# Reading the interface between a minibinder and a HEPN domain protein

The target is a HEPN domain-containing protein from Streptosporangiales, or possibly one domain of it: MALDVGRAQLRASFTIHTKAAQSMGEGPPTALLLFYGVECGLKAALLGRRSLRSTAQLPEEFRNHDLYGMAKELRLPPHICGRMQRCASHNQSGKPVEFRDLHQAWRYGHALRKEHEKQALTVLRDLLDWCRQELRA

The starting design is an 89-residue minibinder: SSKEAKEQLAKDTAELAKKIEERGEVTKEDKKAVDRLVKRFAKLFGKKAETFLAQLKDVLDSGGDYSAEQYVALLEMFVAIIRVLMRQQ

Folding the sequences together gives this model.
């Protein structure tokens, strides 16, 4: 269920998550903070550009965890958007994890192919940097 | 009194972070204290906090053994969230 969250709350959450991530080492907790931070940042940017007050006013397609869809709508550079690729599971018989579902993999301890996970984290940090500039945070 | 309970939660969370930081280690009693703080948070903020609570639980549940520095960072995040939610009331 998508929760109704205001733009000011999303901006604060973006800053809080990204600051916490800077104090953490590598691992699933840091990955989750980056994912949720970027999500908050992208949603705040969407609300700002559309002069909306809360996520309840966003089209249904942006009231989720689809960071790629939000980045495309915000017109982030194609070379950044194109890097939001699925990650292979470490177990060869496991299904690939879509970028929008990476938070579930990290929450449940699902092992990802290391090079794919590293690329996903790098792209999340680039998205975070974009959000900082867009929100003037 | 509700405002007082929320401020006390922020103070208790900050004090736990300070104790862990000064001690340089996390004990099982600290982990139990965090569980109690999360429950108080859920009770005091209810639906307003559901997004932040879900995210906090995901982060807390995703790690095995956190270092003292990691716990302090997470508790400071918790304090910041509490204060943000208080300003919106």
């Amino acid at each position: 269920m998508a929760l109704d969250v205001g733009r000011a709350q999303l901006r604060a959450s973006f800053t809080i998550h990204t600051k916490a991530a800077q104090s953490m080492g590598e691992g699933p907790p840091t990955a989750l903070l980056l994912f949720y931070g970027v999500e908050c940042g992208l949603k705040a940017a969407l609300l700002g550009r559309r002069s909306l007050r809360s996520t309840a006013q966003l089209p249904e397609e942006f009231r989720n965890h689809d960071l790629y869809g939000m980045a495309k709508e915000l017109r982030l550079p194609p070379h950044i958007c194109g890097r939001m690729q699925r990650c292979a599971s470490h177990n060869q018989s496991g299904k690939p994890v879509e970028f929008r579902d990476l938070h579930q993999a990290w929450r449940y301890g699902h092992a990802l192919r290391k090079e794919h996970e590293k690329q996903a984290l790098t792209v999340l940090r680039d998205l975070l940097d974009w959000c900082r500039q867009e929100l003037r945070a | 009194s509700s405002k007082e309970a929320k401020e006390q939660l922020a103070k208790d969370t900050a004090e736990l972070a300070k104790k862990i930081e000064e001690r340089g280690e996390v004990t099982k009693e600290d982990k139990k204290a965090v569980d109690r703080l999360v429950k108080r948070f859920a009770k005091l903020f209810g639906k307003k906090a559901e997004t932040f609570l879900a995210q906090l639980k995901d982060v807390l549940d995703s790690g095995g053994d956190y270092s003292a520095e990691q716990y302090v960072a997470l508790l400071e995040m918790f304090v910041a969230i509490i204060r943000v939610l208080m300003r919106q009331q």

The site is mostly helical. The target's Ile16, Ala20, Met24 and Leu33 form a hydrophobic patch, which the binder covers with helix 4. The target's His17, Tyr36 and Arg107 offer polar partners to binder helix 3, while the loop between those two helices lies against target Pro28 and Pro29.

Every structure and every effect on binding here is a computer prediction, with nothing measured in the lab. Each variant makes one or two swaps in the binder and is compared with the parent sequence, meaning the best design up to that point.

1. After Gln55His and Met77Arg, the binder is predicted to hold the target more loosely than the parent sequence does. In the parent, Gln55 hydrogen-bonds to target His17 and leans on target Tyr36, while Met77 nestles among the target's Ile16, His17, Ala20 and Leu33. The variant has no reliable bound structure. Burying a charged arginine in that largely greasy spot is probably costly, though either swap could be responsible.

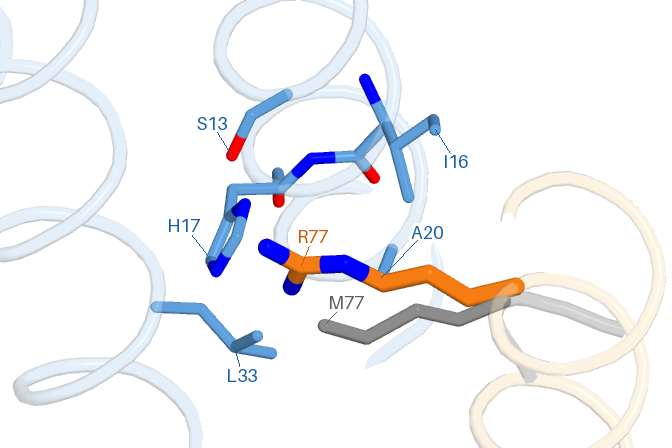
Met77Arg, overlaid on the earlier design's pose, with the old side chain in gray, the new one in orange and target Ser13, Ile16, His17, Ala20 and Leu33 in blue. Here and below, any dashes link polar atoms that lie close in one sampled model; the text counts only contacts that most of the models share.

2. Phe52Ile and Gly63Pro may render the binder less potent than the parent sequence, according to the prediction. Phe52, in helix 3, rests against the target's Gln9 and Ser13, and Gly63, in the loop, just grazes target Pro29. One swap removes an aromatic ring and the other restricts the backbone. The model cannot place this variant with confidence, so contacts do not reveal what costs it.

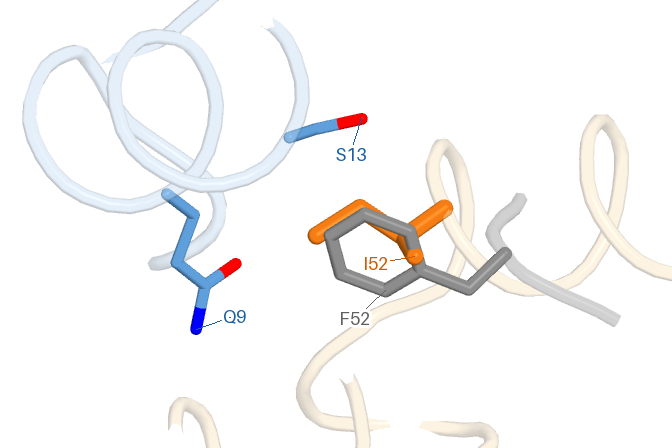
Phe52Ile beside the target's Gln9 and Ser13.

3. For Leu74Ile, the model expects binding to hold about level. Leucine sits against target Met24, whereas isoleucine only brushes that residue and target Pro29. Nearby, binder Ala73 gains contact with Met24, binder Tyr66 loses it, and binder Val59 parts from Pro29. A similarly sized hydrophobic residue seems to reshuffle the packing without net benefit, and the parent sequence stays.

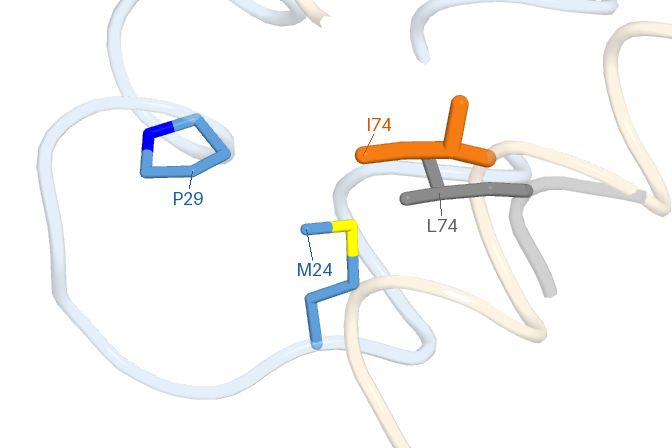
Leu74Ile with the target's Met24 and Pro29.

4. Under Ala80Tyr, the interface is predicted to become weaker. Ala80, in helix 4, puts its lone methyl group against target Ile16, and no dependable pose emerges with tyrosine there. A likely reason is that the helices approach too closely to admit a large ring.

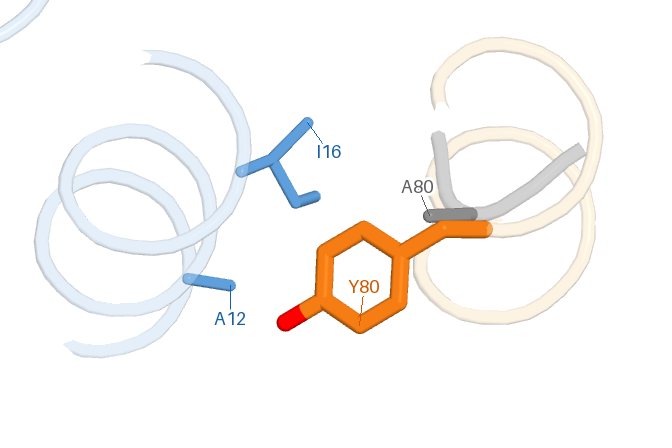
Ala80Tyr, overlaid on the earlier design's pose, near target Ala12 and Ile16.

5. Two swaps are made to the binder: Asp58Val and Leu74Tyr. The computed outcome for binding is a decline. Asp58 forms a hydrogen bond with target Tyr36 and a salt bridge with target Arg107, neither of which a valine side chain can supply. Tyrosine also adds bulk where Leu74 meets target Met24. Both are plausible costs, but the variant's placement is uncertain and their shares are unknown.

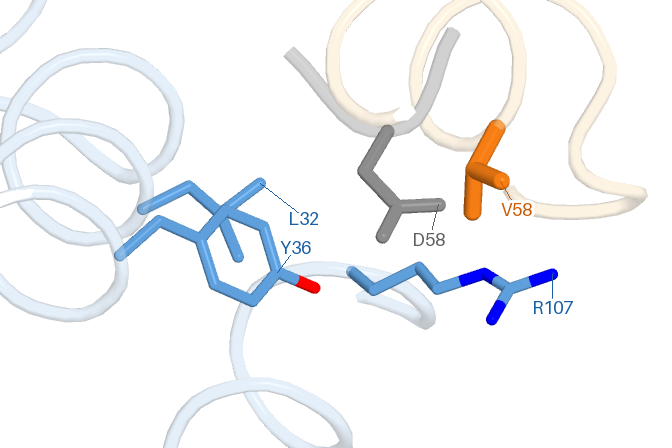
Asp58Val among the target's Leu32, Tyr36 and Arg107.

6. After Glu50Trp and Ser62Tyr, the modelled grip on the target is looser than that of the parent sequence. Glu50 touches target Leu3, and Ser62 lies against target Pro28. The variant has no convincing pose. Large aromatics can bury more surface, but only given room, which one or both of these positions may lack.

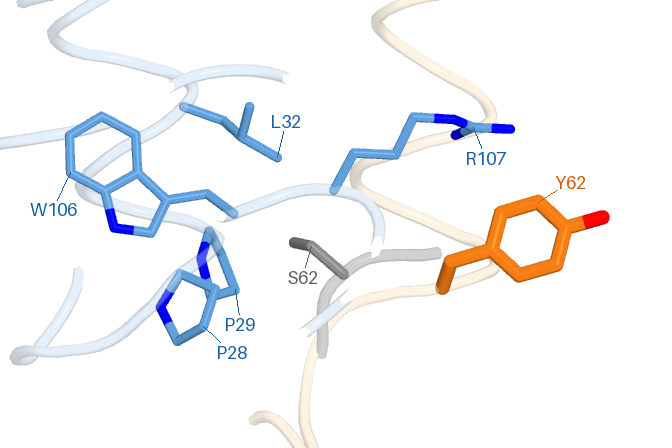
Ser62Tyr, overlaid on the earlier design's pose, with target Pro28, Pro29, Leu32, Trp106 and Arg107.

7. Phe52Val and Tyr66Leu may make the binder more potent than the parent sequence, the model suggests. Val52 only skims the target's Gln9 and Ser13, where phenylalanine made fuller contact. Leu66 keeps tyrosine's contact with target Pro29 but not with target Met24. Reduced contact does not explain the gain; perhaps smaller side chains let the helices settle more comfortably. Neither swap can be credited alone, and both enter the parent sequence.

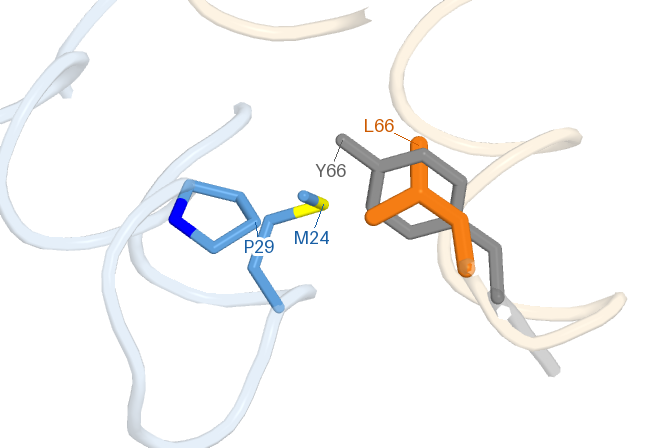
Tyr66Leu beside the target's Met24 and Pro29.

8. For Glu15Lys and Thr51Pro, the model expects binding to fall sharply. Glu15, in helix 1, has no lasting contact with the target, and Thr51 only grazes target Leu3 and Val5. No trustworthy complex emerges. Proline lacks the backbone amide hydrogen that helices use for bonding, so it may distort helix 3, although the charge reversal could also unsettle the binder.

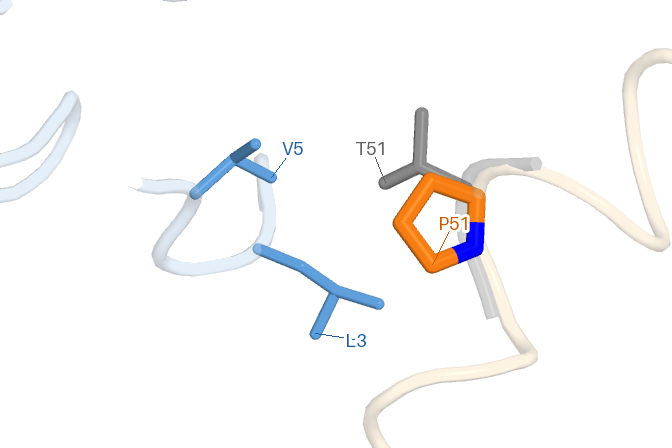
Thr51Pro near the target's Leu3 and Val5.

9. Under Phe41Met, the interface is predicted to become much stronger. Position 41 is in helix 2, and neither residue makes sustained contact with the target. The visible change lies elsewhere, as binder Ala73 comes to rest on target Met24. The effect is presumably indirect: flexible methionine may let the binder's helices fit together in a way that presents the binding face better. Met41 is carried forward.

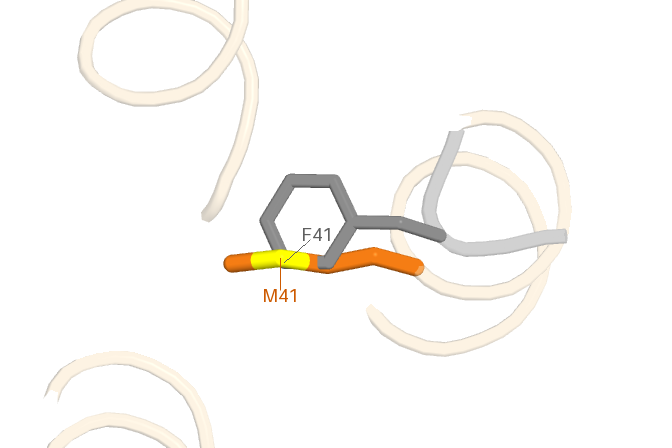
Phe41Met, with no target residue close enough to be drawn.

10. Gln55His and Met77Arg are now applied to the updated parent sequence. The predicted outcome is a steep decline. Gln55 still pairs with target His17, and Met77 still covers the patch around target Ile16 and Ala20. As in variant 1, replacing both leaves no credible pose, so the swaps adopted since then do not appear to compensate.

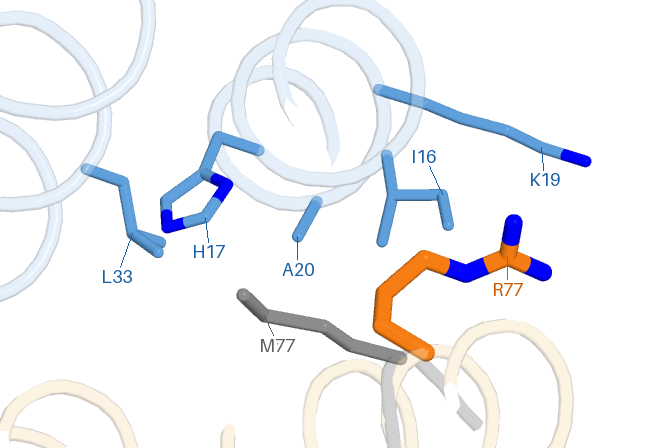
Met77Arg, overlaid on the earlier design's pose, among target Ile16, His17, Lys19, Ala20 and Leu33.

11. After Leu74Trp, the binder is expected to hold on far more loosely than the parent sequence does. Leu74 contacts target Met24, but the variant docks differently, with tryptophan against target Arg107. Together with the tolerated isoleucine and the unfavorable tyrosine-containing pair, this suggests that position 74 has room for a medium aliphatic side chain and little more.

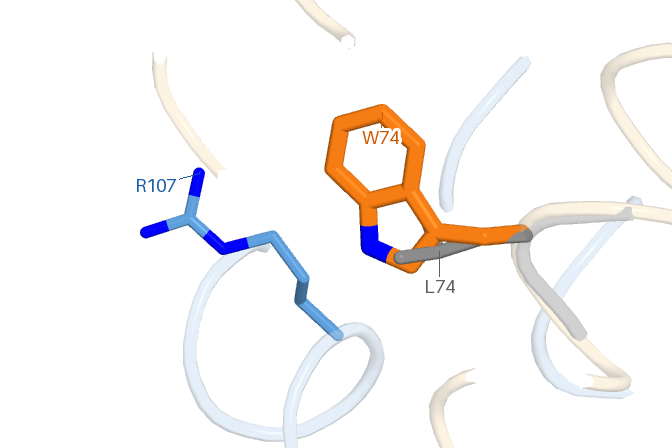
Leu74Trp beside target Arg107, with the old binder overlaid on the new pose.

12. Glu50His and Asp61Leu may leave the binder far less potent than the parent sequence, by the model's estimate. Glu50 lies against target Leu3, and Asp61 forms a salt bridge with target Arg107. The variant cannot be placed reliably. Losing that charge pair to a neutral leucine is a reasonable explanation, but the histidine may contribute too.

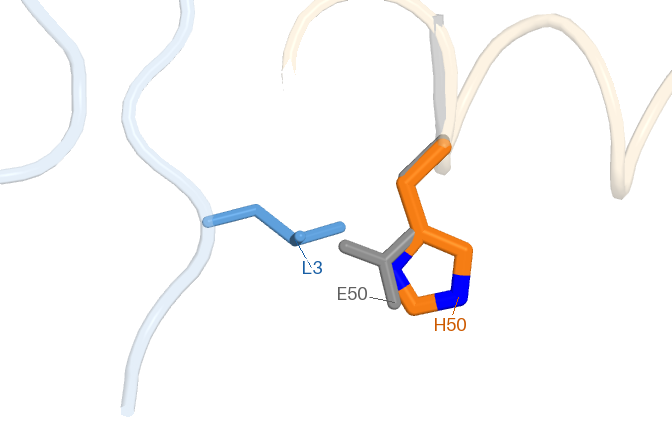
Glu50His, overlaid on the earlier design's pose, next to target Leu3.

13. For Gln55His alone, the model expects binding to fall. Like glutamine, histidine hydrogen-bonds to target His17 and touches target Tyr36, but the binder adopts a different pose. The stiffer ring may be unable to reach those partners from the original position. The drop is smaller than in variant 10, which implies that Met77Arg adds its own penalty there.

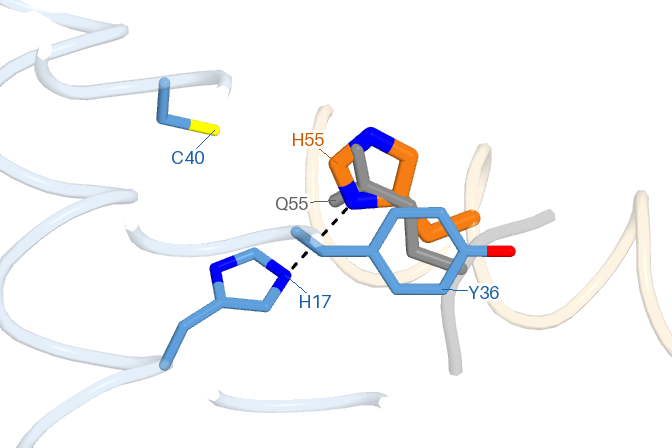
Gln55His with the target's His17, Tyr36 and Cys40.

14. Under Lys47Phe, the computed interface becomes much weaker. Lys47, in helix 3, has no regular partner on the target. Phenylalanine finds one in target Gln9, but with the binder in a different pose. Replacing a charge with a hydrophobic ring may encourage a poorer arrangement, so a new contact need not be a benefit.

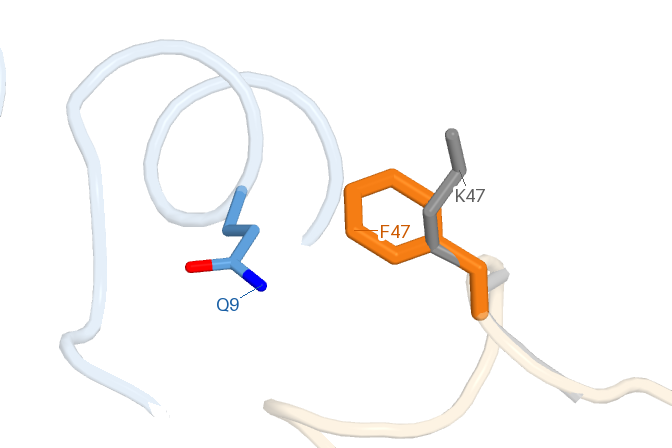
Lys47Phe beside target Gln9, with the old binder overlaid on the new pose.

15. The binder receives Asp61Glu and Val84Glu. The predicted result is a large decline in binding. Glu61 keeps the negative charge yet hardly meets target Arg107, aspartate's salt-bridge partner. In helix 4, Glu84 retains valine's contact with target Ala12 and also reaches target Ile16, bringing a charge to nonpolar surface. Binder Gln70 loses its hydrogen bond to the backbone of target Met24 as well. Either swap could account for the decline.

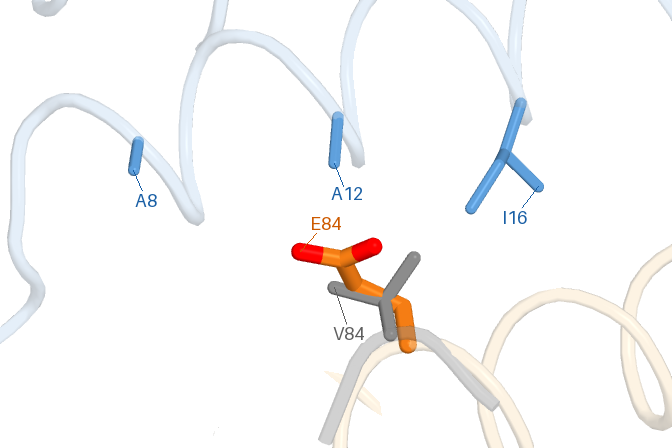
Val84Glu near the target's Ala8, Ala12 and Ile16.

16. After Asp58Arg and Ile81Tyr, the predicted hold on the target is far looser than that of the parent sequence. Asp58 bonds with the target's Tyr36 and Arg107, so arginine there would set one positive charge against another. Ile81 lies on target Ile16, where tyrosine may be too bulky. With no reliable pose, both explanations remain inferences.

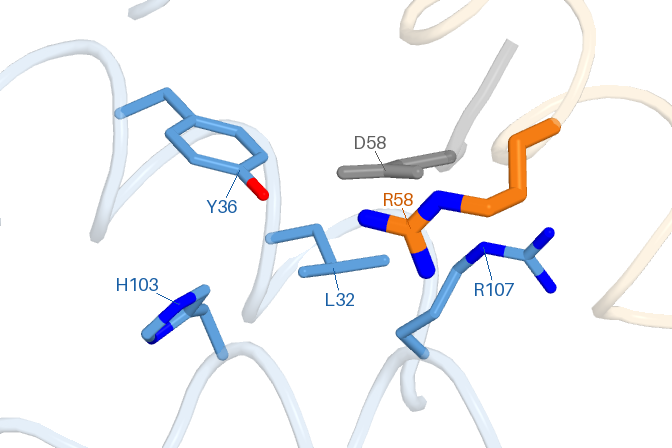
Asp58Arg, overlaid on the earlier design's pose, with target Leu32, Tyr36, His103 and Arg107.

17. Gly63Pro alone may render the binder more potent than the parent sequence, the model predicts. Glycine has no consistent target contact here, whereas proline settles against the target's Pro28 and Gly109. Binder Asp61 gains a backbone hydrogen bond with target Arg107, although binder Ala73 leaves target Met24. Proline probably braces the loop in a useful shape, and it joins the parent sequence. The loss in variant 2 may therefore reflect Phe52Ile or the earlier sequence background.

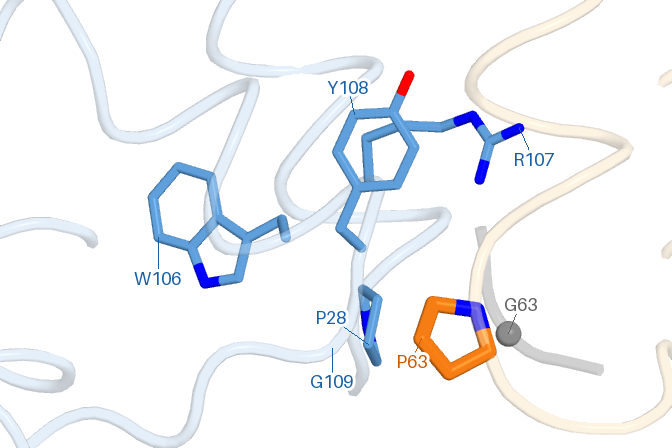
Gly63Pro with the target's Pro28, Trp106, Arg107, Tyr108 and Gly109.

18. For Pro63Ile, the model expects binding to fall steeply. Isoleucine keeps contact with target Gly109 and trades target Pro28 for Tyr108. The binder's Val59, Ser62 and Ala73 gain packing, but its Asp61 loses hold of target Arg107, including the salt bridge and backbone hydrogen bond. This suggests that proline's value lies in shaping the loop, which hydrophobic bulk cannot replace.

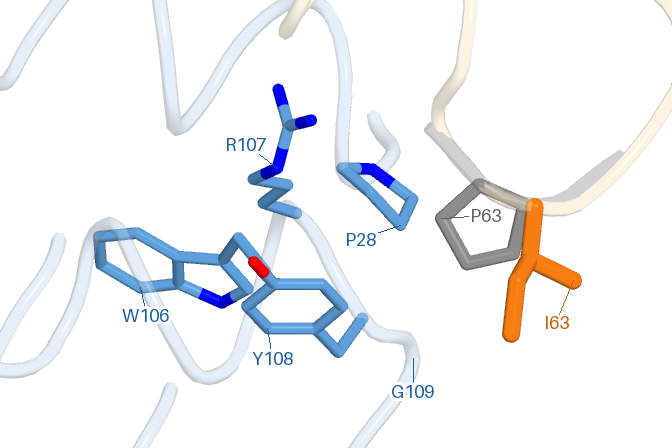
Pro63Ile with the target's Pro28, Trp106, Arg107, Tyr108 and Gly109.

19. Under Lys47Tyr, the interface is predicted to become much weaker. Neither lysine nor tyrosine keeps steady contact with the target, yet the binder docks differently. Direct contacts offer no explanation, but the result echoes Lys47Phe and suggests that aromatic rings suit this position poorly.

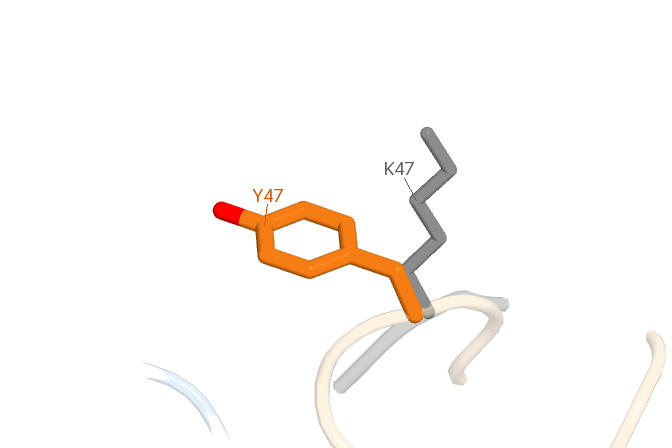
Lys47Tyr, with the old binder overlaid on the new pose and no target residue close enough to be drawn.

The best design overall is variant 17, which carries Phe41Met, Phe52Val, Gly63Pro and Tyr66Leu. It has a confidently modelled interface and ranks far above the start in predicted binding.

Its sequence is: SSKEAKEQLAKDTAELAKKIEERGEVTKEDKKAVDRLVKRMAKLFGKKAETVLAQLKDVLDSPGDLSAEQYVALLEMFVAIIRVLMRQQ

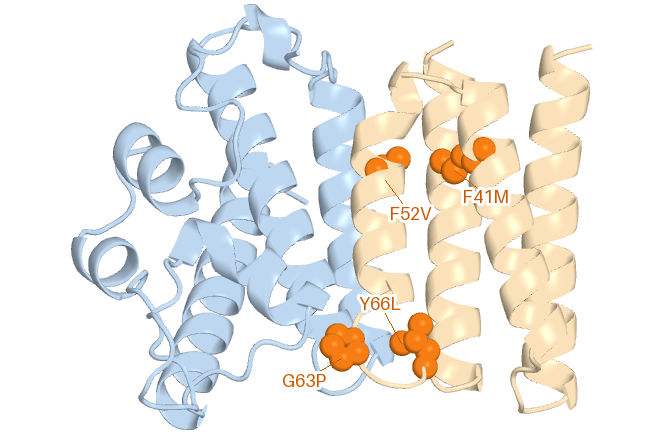
The whole final complex, with the target in pale blue, the binder in pale orange and the side chains that differ from the start as orange spheres.

So what does this target want? Along binder helix 4, the predictions favor nonpolar side chains of modest size. Met77 sits among target Ile16, His17, Ala20 and Leu33, and Leu74 covers target Met24 and Leu33. Ala80 and Ile81 meet target Ile16, while Val84 touches target Gln9 and Ala12. Glutamines flank this strip, with Gln70 bonding to the backbone of target Met24 and Gln88 resting on target Gln9. Variants that bring charges or large rings into the strip all fare worse.

On helix 3, the predictions favor closely matched polar groups: Gln55 for target His17, Asp58 for target Tyr36 and Arg107, and Asp61 for that same arginine. Between the aspartates, Val59 supplies nonpolar contact with target Pro29 and Leu33. In the binder's loop, proline is preferred at 63, apparently because it helps position Asp61. The smaller Val52 and Leu66 are favored as a pair, and Met41 is strongly favored despite having no steady target contact.

The predictions argue against aromatics at binder position 47 and, less directly, against proline at 51 or replacing either aspartate. Above all, they favor keeping the pose and its polar bonds intact over adding contacts at their expense.